Interviewer: The target is a YbaB/EbfC DNA-binding family protein from Virgisporangium aurantiacum: MEKTVPDNRQELESIHAEYERTKAAIGGAQAGVLADSTTVTSKNRELSVTVDGRGELTGIAFRTRSYRTMSPTELATLLVDTIRAARRESLGKVAAAFESVLPAGLPLLDIMSGPIDVDTMMSDAVAKIMRERQRS

The starting design is an 82-residue minibinder: SSKKILIYDFYILIVVFLMYMKKFTKDFLKEEYEDIQKKLYEVSKEYNESDDEEEKEDLAEAYNELEIMLDDIISLQKKYDD

Modelled complex:
């Protein structure tokens, strides 16, 4: 006679707990990143650019009067290059913050970079991570 | 050929990831609910067909344990309802 109820109780609780833990960790990382800004100094060190946690430009500061001797083209190029550098650095901080709190083995950048059936790839990746975390 | 990744794309993917984790949890709970219901039906049928009092006592105990598991699953499912 089948006499024992299957012991899935620990598995149920583990999967639920992993979802809640990951949700809380992501929320904390997001709050930290959104509260942080990034300032990058231009290559010639004559100006700096600040972007917020969303990568939006919030400030440009001229550290010297060198802009008075630059052509408009030189100044515009320096600004564009510096803004791009600030946004790139901001993105790197965002990626690092979330990588530190996500379960190991979720390749978000690979998912974003590939030719993607996002639904299938995301579902498979989550299932693998959730069941692997359950077994440890 | 290389793709630009924007900050907003990364935030969107994080939200999508959490949506898939929630869906995985809900789907797992639904599968366990259905499995337990099937086992309750099978145990009830065996109980009604049995002439052995010791077997019937074991089946009644199993039925009770399955009901407890089902109540636990229902409680967890409620945390994922809107």
């Amino acid at each position: 006679m089948e006499k024992t109820v299957p012991d899935n109780r620990q598995e149920l609780e583990s999967i639920h707990a992993e979802y809640e833990r990951t949700k809380a960790a992501i929320g904390g990382a997001q709050a930290g990143v959104l509260a942080d800004s990034t300032t990058v100094t231009s290559k010639n060190r004559e100006l700096s650019v600040t972007v917020d946690g969303r990568g939006e430009l919030t400030g440009i500061a001229f550290r010297t009067r060198s802009y008075r001797t630059m052509s408009p083209t030189e100044l515009a190029t320096l600004l564009v290059d510096t803004i791009r550098a600030a946004r790139r650095e901001s993105l790197g901080k965002v990626a690092a913050a979330f990588e530190s709190v996500l379960p190991a083995g979720l390749p978000l950048l690979d998912i974003m970079s590939g030719p993607i059936d996002v639904d299938t790839m995301m579902s498979d990746a989550v299932a693998k991570i959730m069941r692997e975390r359950q077994r440890s | 050929s290389s793709k630009k990744i924007l900050i907003y794309d990364f935030y969107i993917l994080i939200v999508v990831f959490l949506m898939y984790m929630k869906k995985f949890t809900k789907d797992f709970l639904k599968e366990e609910y259905e499995d337990i219901q099937k086992k309750l039906y099978e145990v009830s049928k065996e109980y009604n067909e049995s002439d052995d009092e010791e077997e019937k006592e074991d089946l009644a105990e199993a039925y009770n344990e399955l009901e407890i598991m089902l109540d636990d699953i229902i409680s967890l499912q409620k945390k994922y309802d809107d």

What is the site like?

Designer: Mostly helical. The binder's first helix lies along hydrophobic target residues including I26, F98, L102, M122 and V126. Its second meets the more polar stretch from target V5 to Y19. The structures and binding effects are all computed estimates that await experimental confirmation.

Interviewer: Each trial edits the incumbent, the best binder so far. What does E32D do?

Designer: It is predicted to be severely damaging. Binder E32, in the first helix, hydrogen-bonds to target N8 and rests against L12. Aspartate may be too short for that, though the variant has no reliable pose to inspect.

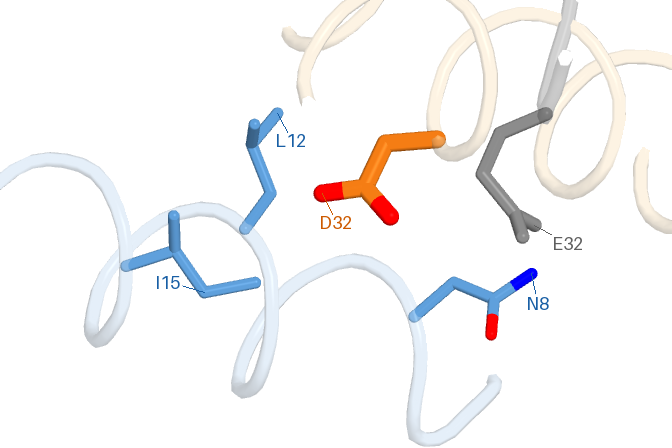
E32D near target N8, L12 and I15, with the old side chain gray, the new one orange and target residues blue. Dashes in these pictures mark polar contacts in a single prediction; some don't hold up in repeat predictions, and the text doesn't count them.

Interviewer: And F17R, in the same helix?

Designer: Predicted affinity is far lower, with no dependable pose. Binder F17 nestles among target I26, L102, P103, L106, M122 and V126, where burying a charge is probably costly.

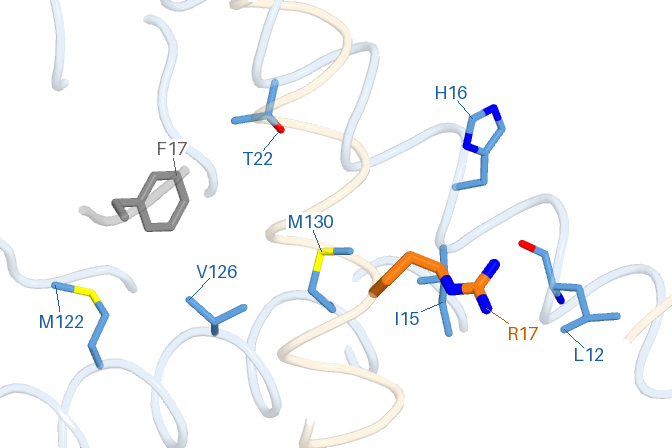
F17R laid onto the earlier pose, near target M122, V126 and M130.

Interviewer: What about Y8W+L13S+F28Y+Y80N?

Designer: The set is computed to be highly unfavorable, and its placement is uncertain. In the incumbent, Y8 and Y80 hydrogen-bond to target E56 and H16, L13 touches target L108, M112 and M122, and F28 covers target E11, L12 and I15. Shrinking binder L13 and Y80 could sacrifice packing, but no edit is isolated.

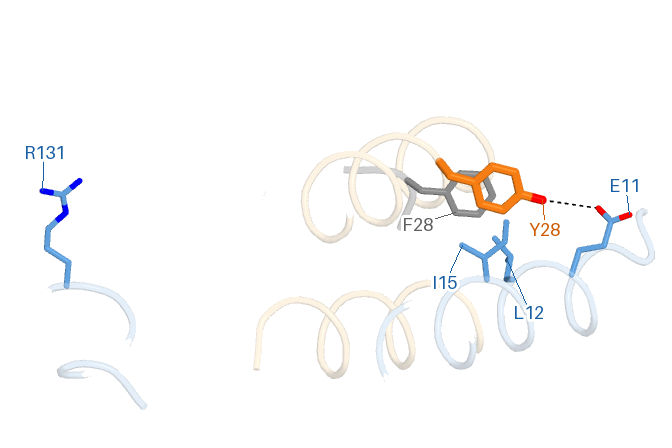
F28Y beside target E11, L12, I15 and R131.

Interviewer: How does M21F+K22R+F24N+E65I fare?

Designer: It is predicted to bind far more weakly, without a convincing pose. Binder M21 and F24 share target V126 and M130, while binder K22 touches target Y19 and binder E65 meets target V5. A rigid ring at 21 and a small amide at 24 may both suit that greasy patch poorly.

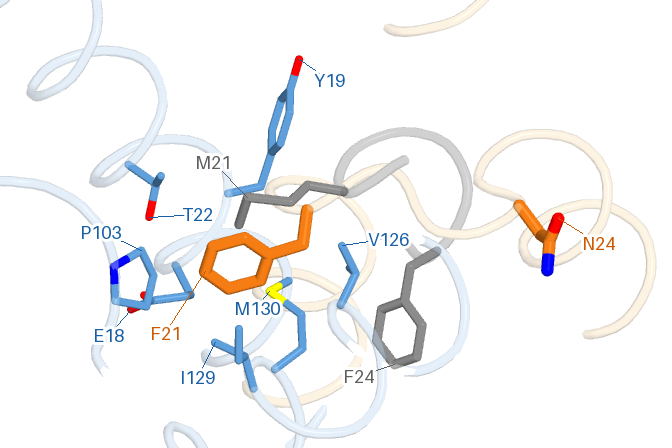
M21F and F24N laid onto the earlier pose, near target Y19, T22, V126 and M130.

Interviewer: Then E46K+L66F+I68K+I73H?

Designer: That is predicted to weaken binding greatly, and no clear complex emerges. Binder E46 has no lasting target contact, whereas binder L66 and I73 lie against target V5 and L12. Binder I68 grazes target R9, which might repel a lysine. The blame cannot be apportioned.

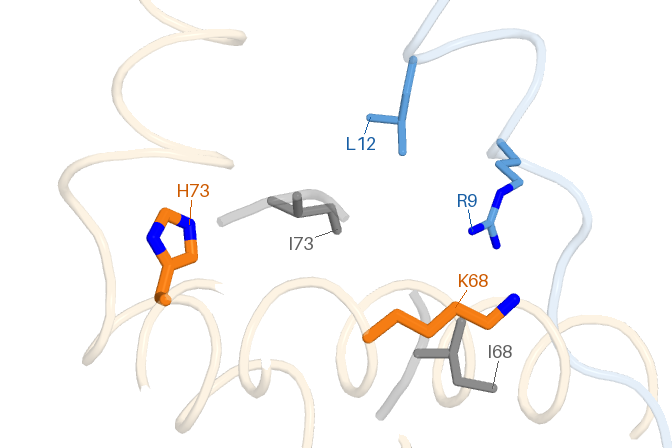
I68K and I73H laid onto the earlier pose, near target R9 and L12.

Interviewer: What happens with I5E+F10M+M21S+K22R?

Designer: Predicted affinity is much lower, and the pose is unresolved. Binder I5 and F10 both contact target M112, with F10 also reaching V94, A95 and L108. Along with serine at binder 21, these edits plausibly remove too much hydrophobic surface.

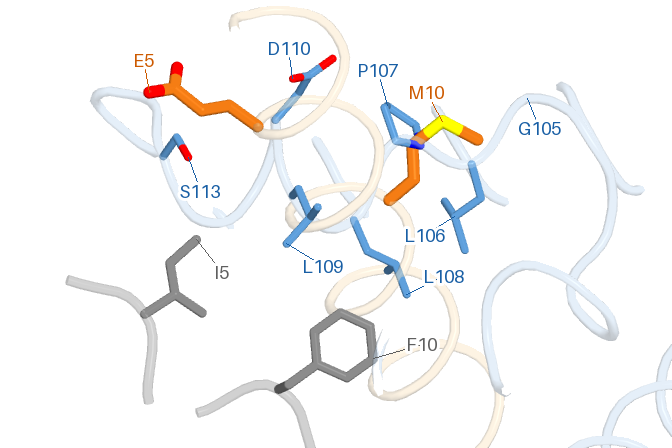
F10M and I5E laid onto the earlier pose, near target L106, L108 and L109.

Interviewer: And L29W alone?

Designer: It is computed to be very unfavorable. Binder L29, in the first helix, only brushes target L12. Tryptophan may crowd the interface or the binder's own helices, but without a trustworthy pose that is conjecture.

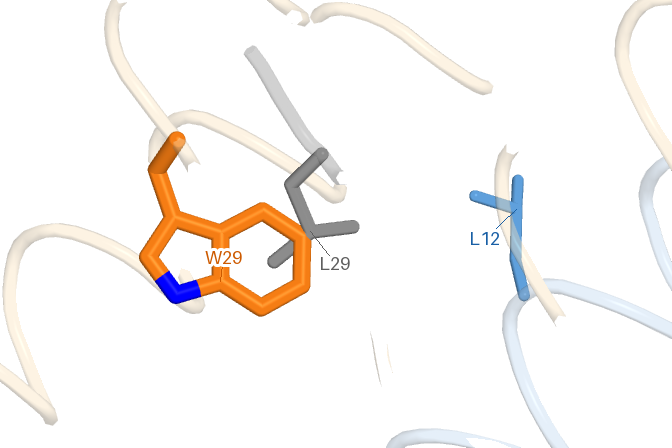
L29W laid onto the earlier pose, beside target L12.

Interviewer: What of L13W+T25S+M69N+D72H?

Designer: The combination is predicted to be strongly damaging. Binder W13 adds target I111 to its neighbors, and binder N69 hydrogen-bonds to target R9. However, binder S25 loosens from target I15, and binder 72 trades a salt bridge with target R9 for a hydrogen bond to E13. Binder I5 also leaves target M112. The losses may outweigh the gains.

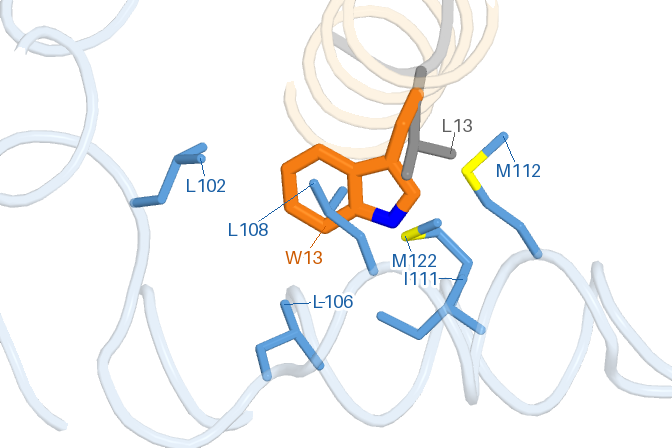
L13W among target L108, I111, M112 and M122.

Interviewer: Back at position 17, what about F17V?

Designer: It is predicted to bind more weakly. Valine only skims target L102, M122 and V126, losing I26, P103 and L106. Taken with the arginine result, this suggests the pocket needs bulk as well as hydrophobicity.

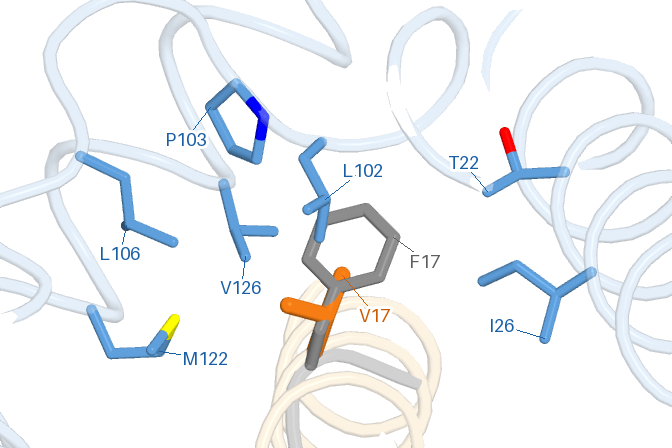
F17V near target I26, L102, M122 and V126.

Interviewer: And M21K?

Designer: Predicted affinity is drastically lower, with no credible pose. Binder M21 fits among target E18, Y19, T22, V126 and M130. Lysine is similarly flexible, but its charge probably sits badly there despite the nearby glutamate.

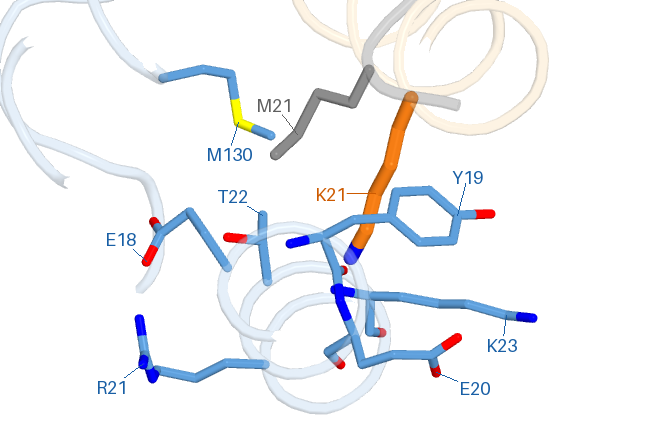
M21K laid onto the earlier pose, near target E18, Y19, T22 and M130.

Interviewer: What does L59V do in the second helix?

Designer: It is predicted to be advantageous, and the variant becomes the incumbent. Neither side chain keeps a steady target contact. Binder L29 now settles against target L12, but the contacts offer no direct explanation.

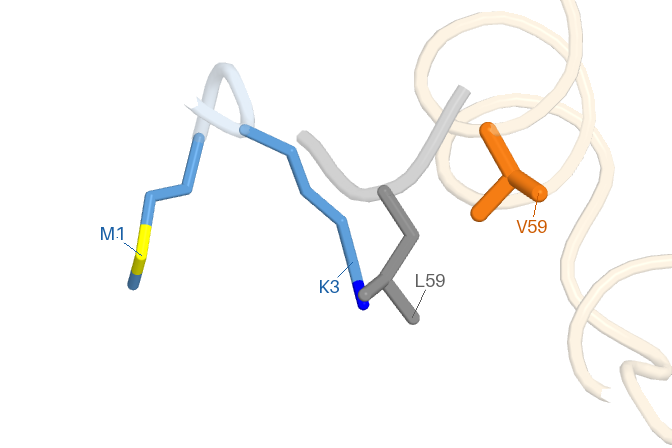
L59V with target M1 and K3.

Interviewer: How about L18H+M21H+D58F+V59D?

Designer: This is predicted to weaken binding sharply, leaving the pose undetermined. Binder L18 normally lies on target K23 and I26, so polar histidines at 18 and 21 may spoil the first helix's packing. Binder D58 only grazes target E2, and the edit at 59 removes the valine just adopted.

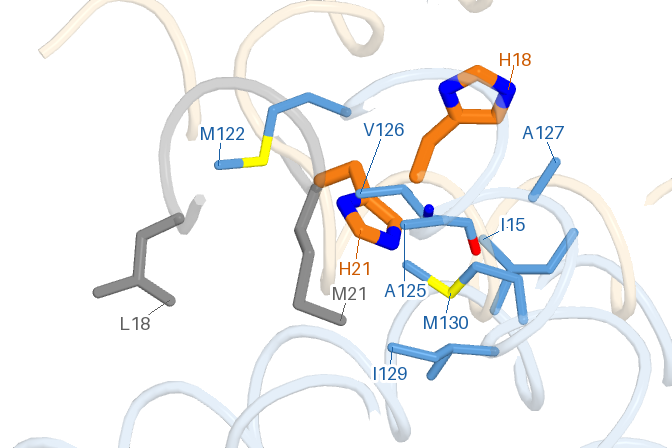
M21H and L18H laid onto the earlier pose, near target M122, V126 and M130.

Interviewer: And K4W+F10P+D72R+K79Y?

Designer: Predicted affinity is higher, so all four edits carry forward. Binder P10 keeps target V94, A95 and F98, exchanging L108 for L91 and M112. Proline is often comfortable at the start of a helix, as here. Binder 72 switches its salt bridge from target R9 to E13, and binder Y79 rests on target H16 and E20, hydrogen-bonding to the latter. Binder W4 has no steady partner. No single edit can take the credit.

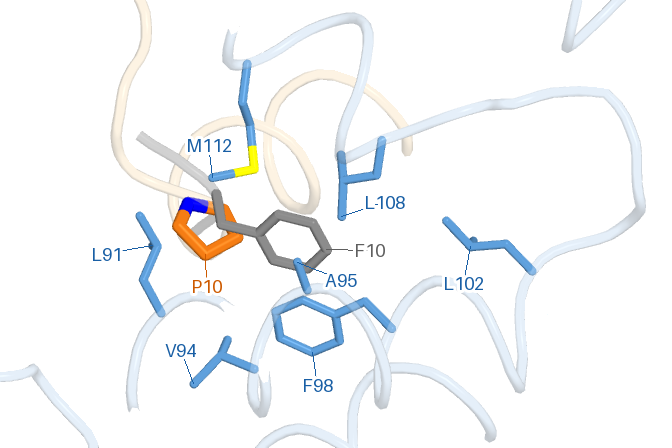
F10P among target L91, V94, A95, F98 and M112.

Interviewer: What about I7V+I14M+Y20R+F24V?

Designer: The group is computed to be deeply unfavorable and cannot be placed reliably. In the incumbent, I7 touches target V118, I14 contacts target I26, F98 and L102, and Y20 hydrogen-bonds to target D119 while covering M122. Losing the rings at binder 20 and 24 may leave gaps.

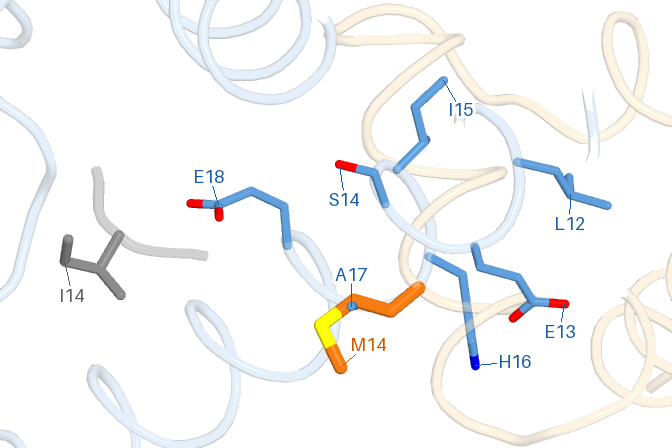
I14M laid onto the earlier pose, near target L12, I15 and H16.

Interviewer: And F28Y by itself?

Designer: It is predicted to be tolerated, with essentially no change, so the incumbent stays. Tyrosine covers the same target E11, L12 and I15. That suggests it was not the main problem in the earlier set containing it.

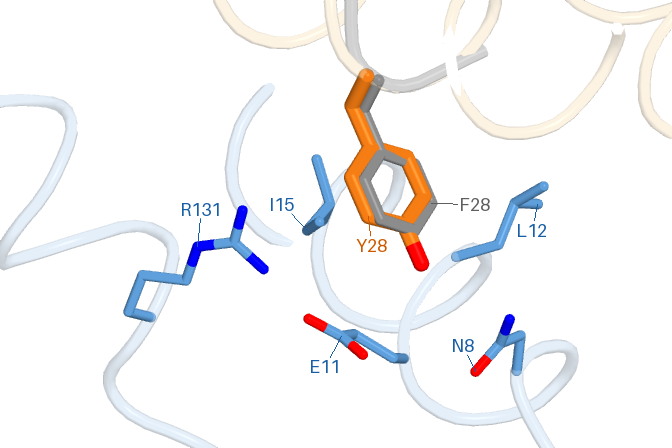
F28Y near target N8, E11, L12 and I15.

Interviewer: How does Y8K+D9S+I12Q+M69L fare?

Designer: It is predicted to bind more tightly and becomes the incumbent. Binder K8 and S9 only brush target M112, and binder Q12 makes no steady contact. Binder 69 keeps target R9 while swapping L12 for V5. Elsewhere, binder K3 gains a backbone hydrogen bond to target V118, and binder W4 lies against target P115 and I116, though some first-helix contacts fade. A better-seated N-terminal loop may explain the gain, but the edits are not separated.

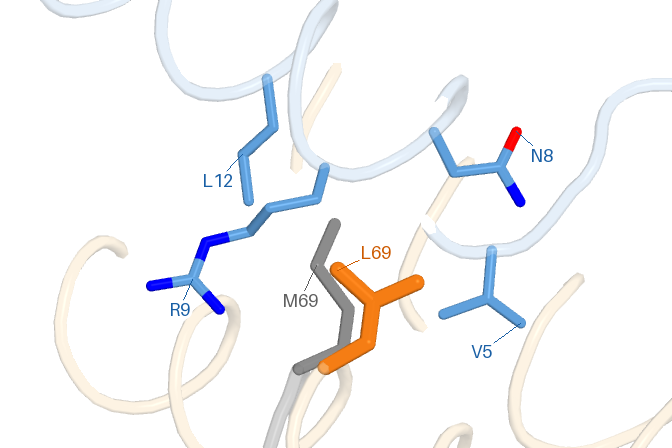
M69L near target V5, N8, R9 and L12.

Interviewer: What does F28Y do on this incumbent?

Designer: Predicted affinity is about the same, and phenylalanine stays. Tyrosine keeps the packing and adds a hydrogen bond to the backbone of target L12, perhaps merely replacing one to water.

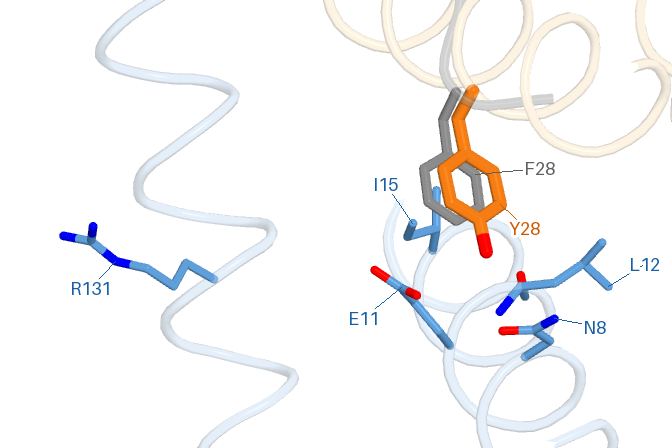
F28Y with target E11, L12, I15 and R131.

Interviewer: Which design is best overall?

Designer: The one carrying K4W+Y8K+D9S+F10P+I12Q+L59V+M69L+D72R+K79Y. It has a confidently modelled interface and is predicted to bind far more tightly than the start: SSKWILIKSPYQLIVVFLMYMKKFTKDFLKEEYEDIQKKLYEVSKEYNESDDEEEKEDVAEAYNELEILLDRIISLQKYYDD

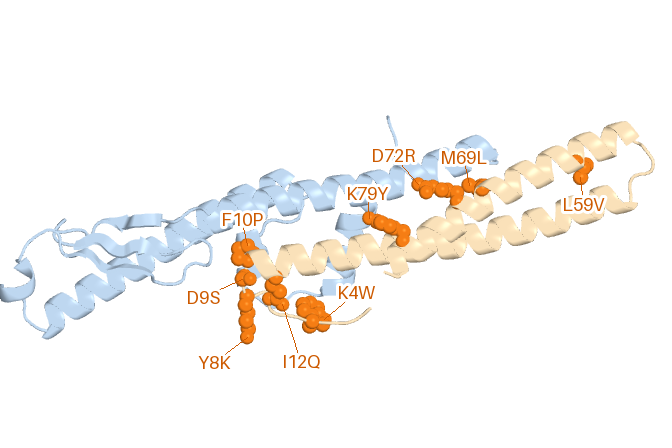
The final complex, target pale blue and binder pale orange, with side chains that differ from the start as orange spheres.

Interviewer: So what does this target want from a binder?

Designer: The predictions favor a hydrophobic first-helix face, with a large nonpolar side chain at binder 17 against target L102, M122 and V126, and methionine at binder 21 against target Y19 and M130. Binder P10, Y11, L13, I14, L18, Y20 and F24 complete that face, though none is tested alone. Either phenylalanine or tyrosine suits binder 28.

On the flanks, the favored design pairs its N-terminal backbone with target I116 and V118. Its second helix offers leucines to target V5, arginine to target E13, and tyrosines to target H16 and E20, with those choices supported only in combination.

The predictions argue against positive charge at binder 17 or 21, a small side chain at 17, and tryptophan at 29. They also prefer glutamate to aspartate at binder 32, although that comparison comes from the starting design, and in the final complex it sits near the like charge of target E11.